Engineer: The target is the ribosomal processing cysteine protease Prp from Porcincola intestinalis: MIRIQLYKSGDDFLGFECKGHAGAGDGEYDLICNSVSVLTINTANAIESLTETAFSEEEKPEGGYLKVVLSSPKDHDAQLLMRAMVLGLEQIAGNYPDYIRIQKREVNP

The starting design is a 78-residue minibinder: GKIDLSGFSDEALIFGAAFSVFLYVLLKGEDPDDEEAVRRALSQFYPEDSVERVFSDPELLRTVIRMARRAYEAARNS

Computed backbone of the complex, before any changes:
């Protein structure tokens, strides 16, 4: 089970935490894990290379864990990229509800 | 760091490449049907070998472009 937490404040996504997206050699599960890894890692890379928004990043050495928290979540481009990522993750979760769960969490300053 | 697609199935590769093209053209305001823009987008996120895997297979490239265009239109129409 892939578990995703999306950190929100109103309409803004402040960051996310993704767990369990390391493949296990199980065909369909590995495909979904790779897709989730692409969505999350590429969004972080896009924020880094295509915007001026900084973020903190936490990974675990064993894999299957990624946490990203934006330093400047009010940036329009960063929010556009975050919303694009969320659209992709929600589509996967809708198609594969037994493999992935998304939870949105309101974060107070 | 860039994701290496060399171990990905064609399905996972198509999804990853299309998402990367989508992110790039969304921010740059470029056309997802422009193959030069697609190459620039993929080069932003993937090593050269992965980019050439997509461009050496016309069916993969066409599918990547189609998926990126659909995502782009969906994002603009929401």
């Amino acid at each position: 089970m892939i578990r995703i937490q999306l950190y929100k404040s109103g309409d803004d996504f402040l960051g996310f935490e993704c767990k369990g997206h390391a493949g296990a050699g199980d065909g369909e599960y590995d495909l979904i894990c790779n897709s989730v890894s692409v969505l999350t890692i590429n969004t972080a890379n896009a924020i880094e290379s295509l915007t001026e928004t900084a973020f903190s990043e936490e990974e675990k050495p064993e894999g299957g864990y990624l946490k990203v928290v934006l330093s400047s979540p009010k940036d329009h481009d960063a929010q556009l990229l975050m919303r694009a990522m969320v659209l992709g993750l929600e589509q996967i979760a809708g198609n594969y509800p037994d493999y992935i769960r998304i939870q949105k969490r309101e974060v107070n300053p | 760091g860039k994701i290496d697609l060399s171990g990905f199935s064609d399905e996972a590769l198509i999804f990853g490449a299309a998402f990367s093209v989508f992110l790039y053209v969304l921010l740059k305001g470029e056309d997802p049907d422009d193959e030069e823009a697609v190459r620039r987008a993929l080069s932003q996120f993937y090593p050269e070998d992965s980019v050439e895997r997509v461009f050496s297979d016309p069916e993969l490239l066409r599918t990547v472009i189609r998926m990126a265009r659909r995502a782009y239109e969906a994002a603009r129409n929401s």

Where do they meet?

Analyst: On a largely helical target surface, where hydrophobic Val38, Leu39, Leu50, Leu81 and Ala84 mix with polar Asn42, Asn45 and Ser49. The binder contributes its opening loop, helix 1 and the end of helix 2. All structures and binding changes here are predictions, not measurements. Each design is compared with the parent sequence, the best one so far.

Engineer: Is the E11N, F15L, L26N variant expected to keep, gain or lose binding?

Analyst: Likely to lose it. In helix 1, Phe15 lies against target Ser35, Leu39 and Ile92, Leu26 meets target Leu80, and Glu11 grazes target Leu31. Reduced hydrophobic coverage may be responsible, but the variant cannot be placed reliably.

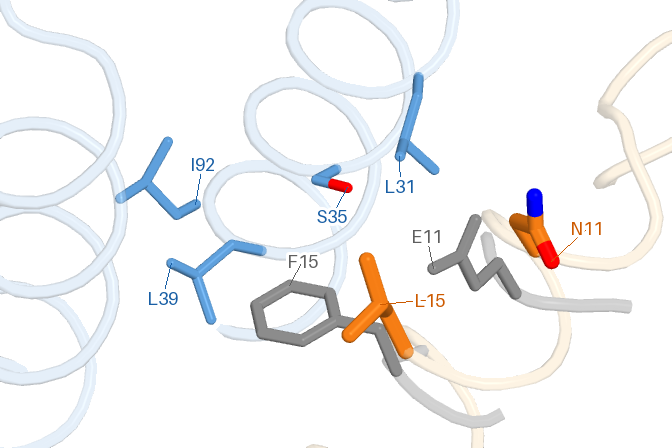
F15L and E11N, old side chains gray and new orange, with target Leu31, Ser35, Leu39 and Ile92 in blue. These views use one predicted model apiece and draw its polar contacts as dashes; a bond that most other predictions lack is treated as absent in the text.

Engineer: Do I3M, F19M and L27Q strengthen or weaken the complex?

Analyst: They are predicted to weaken it. Binder Ile3 covers target Val38 and Ile41, Phe19 covers target Leu39, Asn42 and Ala84, and Leu27 reaches target Leu50, Asp77 and Leu81. Flexible or polar replacements may fit less well, though their placement is uncertain.

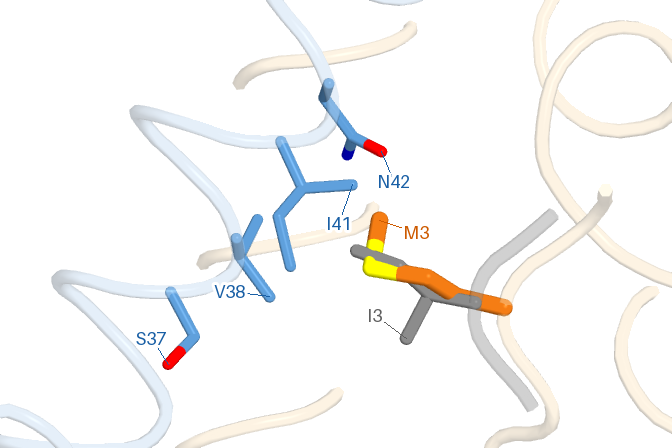
I3M, overlaid on the earlier pose, near target Val38 and Ile41.

Engineer: Gain, loss or no change from S20Y, L23H and F45I?

Analyst: A predicted loss. Binder Ser20 hydrogen-bonds to target Asn42, Leu23 touches target Leu81, and Phe45 rests on target Asn42, Asn45 and Ala46. Crowding or buried polarity could interfere, but there is no dependable arrangement to inspect.

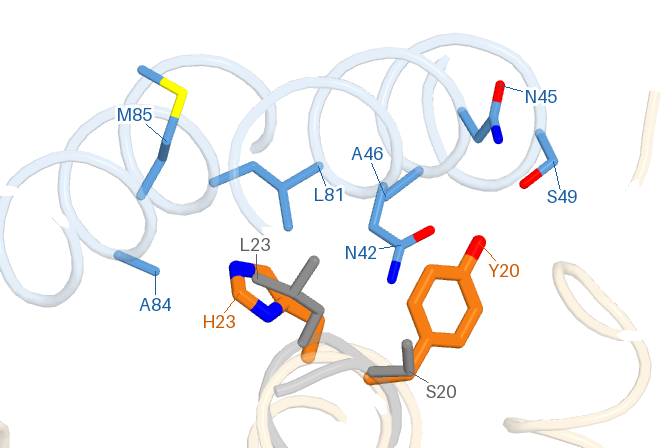
L23H and S20Y, overlaid on the earlier pose, near target Asn42 and Leu81.

Engineer: Should F8Y keep, gain or lose binding?

Analyst: It is expected to keep it, and the parent sequence stays. This loop phenylalanine sits against target Asn34 and Val38. Tyrosine only brushes them, and its hydroxyl brings no apparent benefit.

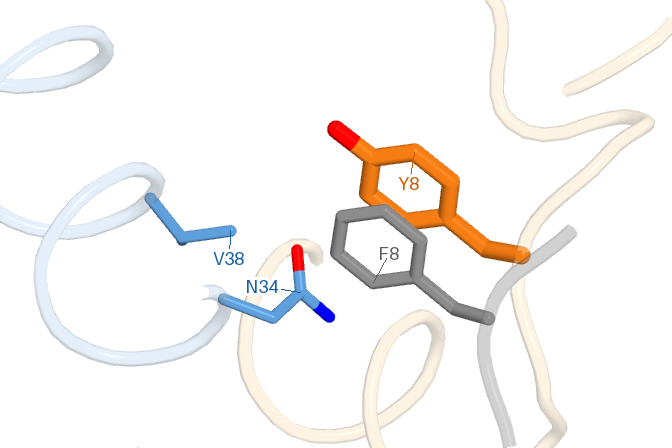
F8Y beside target Asn34 and Val38.

Engineer: Is the complex stronger or weaker with F8W, L23M and Q44E?

Analyst: Stronger, as modelled, so this becomes the parent sequence. Binder Trp8 retains the loop's contacts. Met23 keeps target Leu81 and adds Asn42, Thr43 and Ala46. In helix 2, Glu44 hydrogen-bonds to target Ser49 and leans on Leu50, both of which glutamine hardly reaches. Methionine's reach and the new bond may each help.

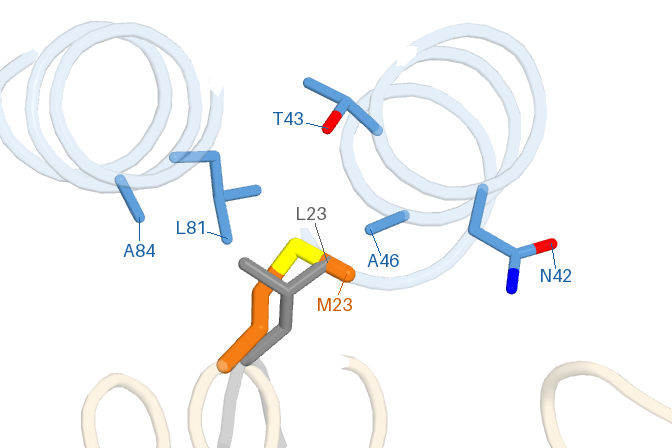
L23M among target Asn42, Thr43, Ala46 and Leu81.

Engineer: Gain, loss or no change from Y46R?

Analyst: A large predicted loss. Binder Tyr46, just after helix 2, hydrogen-bonds to target Asn42. With arginine, no reliable binding arrangement emerges, suggesting that a flexible, charged chain cannot replace the ring and hydroxyl.

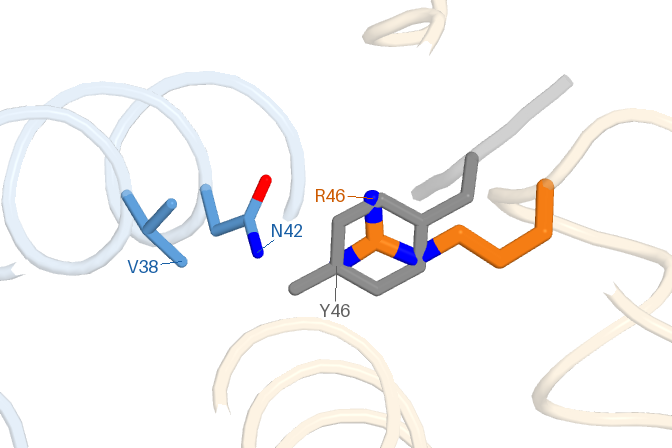
Y46R beside target Val38 and Asn42.

Engineer: Would you expect R70E to keep, gain or lose binding?

Analyst: A gain is expected, and it carries forward. Neither side chain at this helix 4 position contacts the target steadily, so contacts do not explain the result.

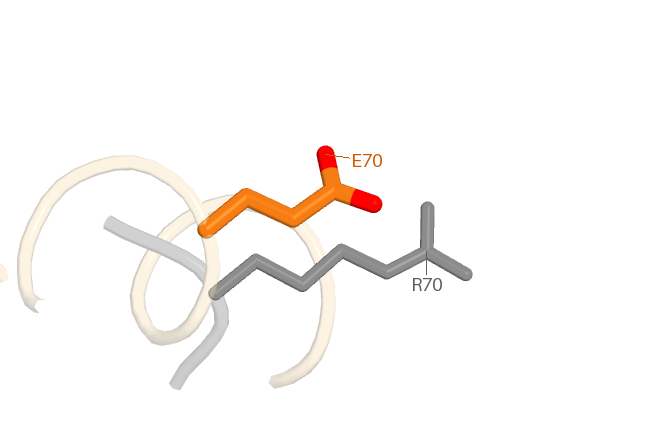
R70E, with no target residue close enough to draw.

Engineer: Does F22M strengthen or weaken the complex?

Analyst: It strengthens the modelled complex and joins the parent sequence. In helix 1, Phe22 touches target Ala84 and Leu87, while methionine keeps only Ala84. A slimmer, flexible chain may settle more easily there.

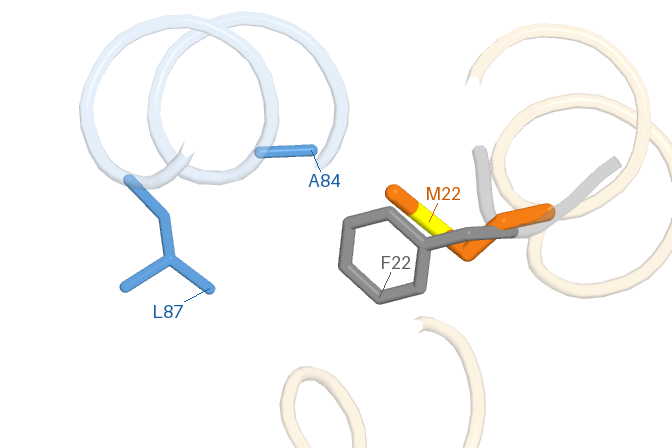
F22M beside target Ala84 and Leu87.

Engineer: Gain, loss or no change from W8F?

Analyst: Essentially no predicted change, so Trp8 stays. Either ring covers target Asn34 and Val38, suggesting that the extra bulk is unnecessary. Helix 1 contacts shift, with binder Phe15 and Phe19 reaching target Gly88, and Phe19 leaving target Ala84 and Met85.

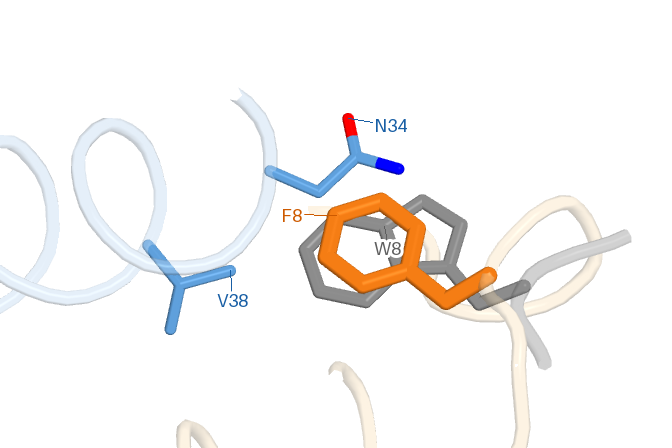
W8F beside target Asn34 and Val38.

Engineer: Is S78Q likely to keep, gain or lose binding?

Analyst: It is predicted to keep it, and is not adopted. The binder's terminal serine has no stable contact, and glutamine merely skims target Leu87.

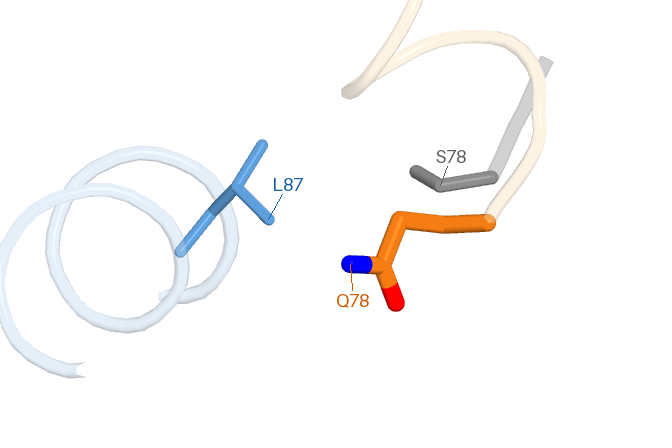
S78Q near target Leu87.

Engineer: Do E11Q, E44L and F45M strengthen or weaken the complex?

Analyst: They weaken it greatly in the prediction. Binder Glu11 rests on target Leu31, Glu44 bonds to target Ser49, and Phe45 covers target Asn42 and Ala46. Leucine cannot make that bond and methionine lacks the flat ring. Either could matter, but the variant's position is unresolved.

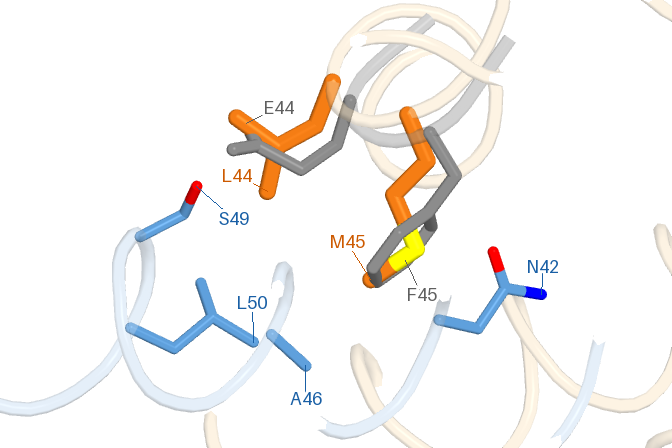
F45M and E44L near target Asn42, Ala46, Ser49 and Leu50.

Engineer: Gain, loss or no change from F19Y, K28R and Y46R?

Analyst: A large computed loss, with no trustworthy placement. In the parent sequence, Phe19 contacts target Leu39, Ala84 and Met85, Lys28 grazes target Leu50, and Tyr46 bonds to target Asn42. Y46R is damaging alone, so it may suffice to explain this.

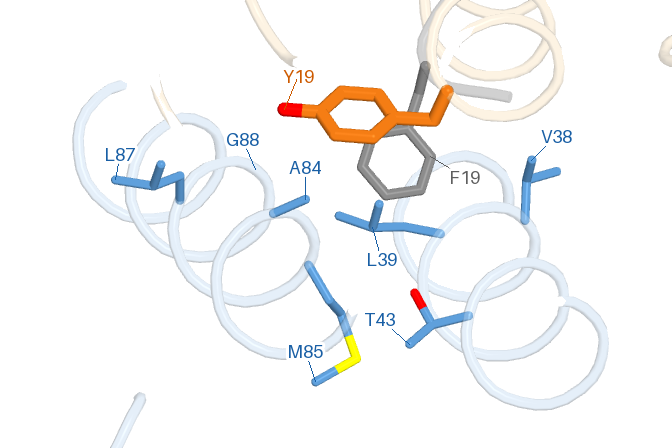
F19Y among target Leu39, Ala84, Met85 and Gly88.

Engineer: Should W8F, A75V and S78Q together keep, gain or lose binding?

Analyst: They are expected to gain, and all carry forward. Binder Phe8 keeps the loop's contacts, helix 1 shifts as with W8F alone, and Gln78 finds no steady partner. In helix 4, Val75 reaches target Ala84, which alanine does not. Since the other mutations are individually neutral, this hydrophobic contact is a plausible cause, though A75V is not tested alone.

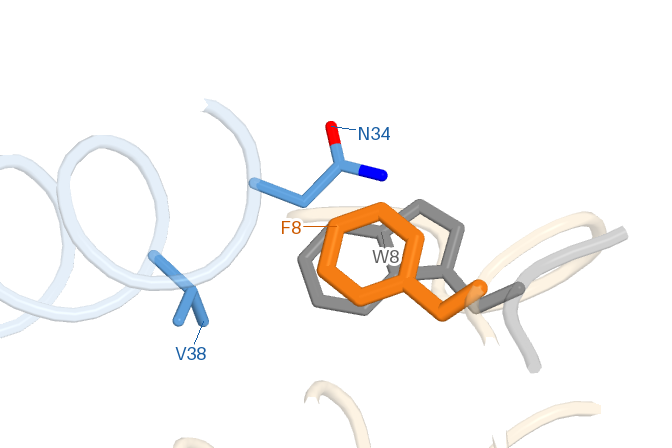
W8F with target Asn34 and Val38.

Engineer: Is the complex stronger or weaker with F8L, F19L and F45D?

Analyst: Far weaker, by prediction. Binder Leu8 scarcely reaches target Val38. Leu19 keeps target Leu39 but exchanges Leu87 and Gly88 for Asn42. Asp45 bonds to target Ser49, giving up the ring's contacts with target Asn42, Asn45 and Ala46. Binder Ile3 and Phe15 also lose contacts. The bond apparently cannot repay so much lost aromatic surface.

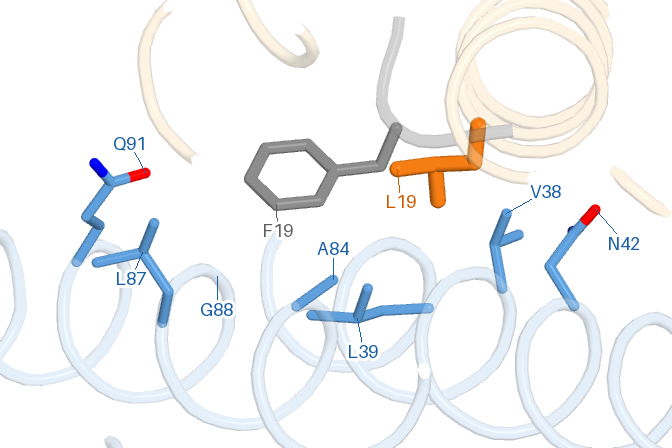
F19L among target Leu39, Asn42, Leu87 and Gly88.

Engineer: Gain, loss or no change from I3L, F15N and L27I?

Analyst: A large predicted loss. Binder Leu3 preserves its contacts and Ile27 drops only target Leu80, but Asn15 abandons target Ser35, Leu39, Gly88 and Ile92. Binder Phe45 and Tyr46 lose contacts too. Leaving the Phe15 patch uncovered seems the likeliest cause, though it is not isolated.

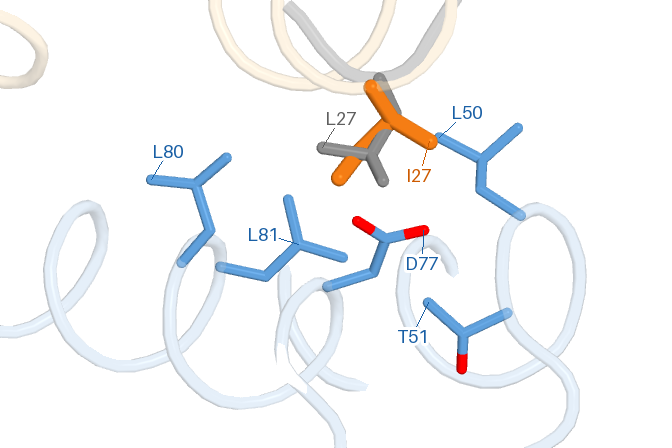
L27I near target Leu50, Asp77, Leu80 and Leu81.

Engineer: Is V75D expected to keep, gain or lose binding?

Analyst: Expected to lose heavily. Aspartate forms a salt bridge with target Arg83 but gives up valine's contact with target Ala84. Placing a charge beside that nonpolar surface probably costs more than the bridge returns.

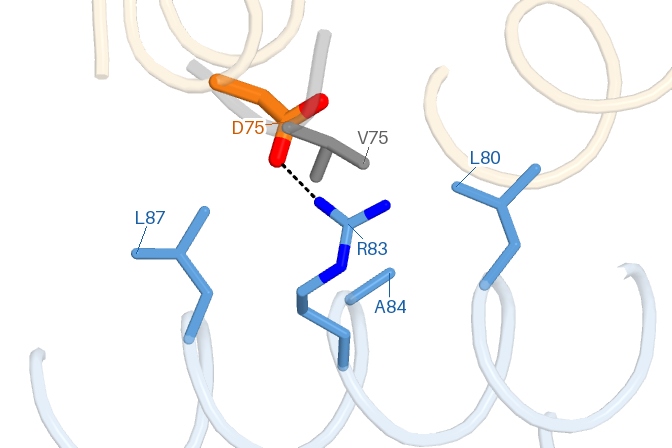
V75D near target Arg83 and Ala84.

Engineer: Do F19Y, S20G and L27V strengthen or weaken the complex?

Analyst: Neither, as computed, so the parent sequence stands. Binder Tyr19 keeps target Leu39 and Gly88, loses Leu87 and hydrogen-bonds to Gln91. Binder Gly20 forfeits the bond to target Asn42, and Val27 lets go of target Leu80. Gains and losses may cancel.

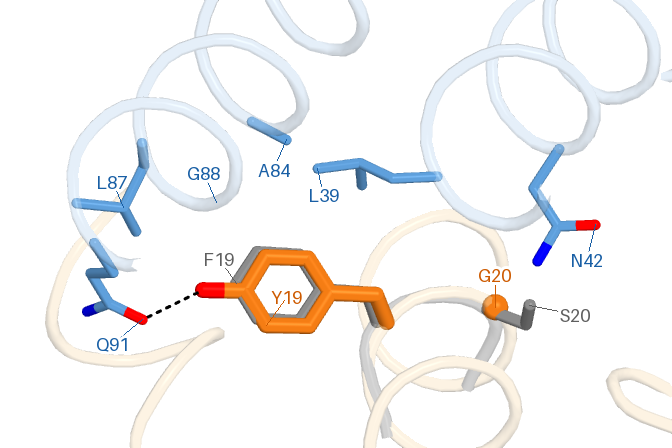
F19Y and S20G near target Leu39, Asn42, Gly88 and Gln91.

Engineer: Gain, loss or no change from L27V, L60I and T63S?

Analyst: A predicted gain, and all are kept. Binder Val27 retains target Leu50, Asp77 and Leu81 while losing Leu80. Positions 60 and 63, in helix 4, make no lasting target contact before or after. The contacts leave this gain unexplained.

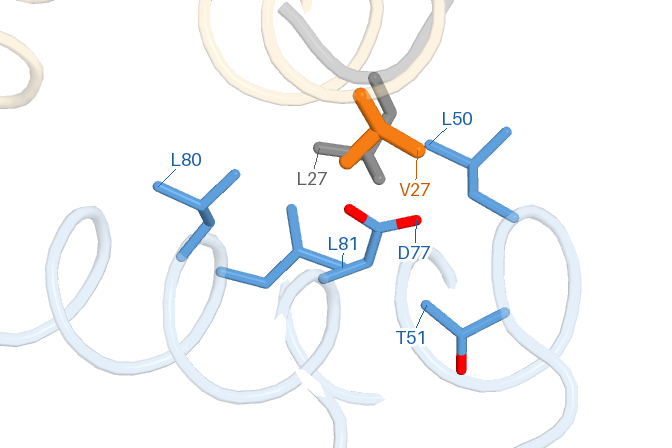
L27V near target Leu50, Asp77, Leu80 and Leu81.

Engineer: Which design is best overall?

Analyst: The one carrying F22M, L23M, L27V, Q44E, L60I, T63S, R70E, A75V and S78Q, predicted to be far better than the start, with a confidently modelled interface: GKIDLSGFSDEALIFGAAFSVMMYVLVKGEDPDDEEAVRRALSEFYPEDSVERVFSDPEILRSVIRMAREAYEAVRNQ

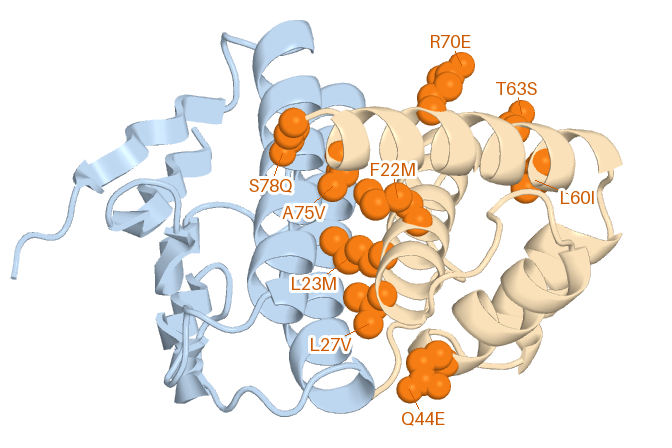
The final complex, target pale blue and binder pale orange, with side chains that differ from the start as orange spheres.

Engineer: What does this target want from a binder?

Analyst: The predictions favor broad hydrophobic coverage. In the binder's opening loop, that means Ile3 and an aromatic residue at 8 over target Val38. In helix 1, it means Phe15 and a ring at 19 over target Leu39 and Gly88, flexible methionines at 22 and 23 around target Ala84, and aliphatic residues at 26 and 27 by target Leu80 and Leu81. Binder Val75 adds a small nonpolar contact from helix 4.

Along the polar stretch, they favor binder Tyr46 bonded to target Asn42, Glu44 bonded to target Ser49, and Phe45 over target Asn45 and Ala46. They disfavor arginine at 46 and aspartate at 75, even with its salt bridge. Replacing the rings at 15, 19 or 45 with nonaromatic side chains also looks risky, though that evidence comes only from combined mutations.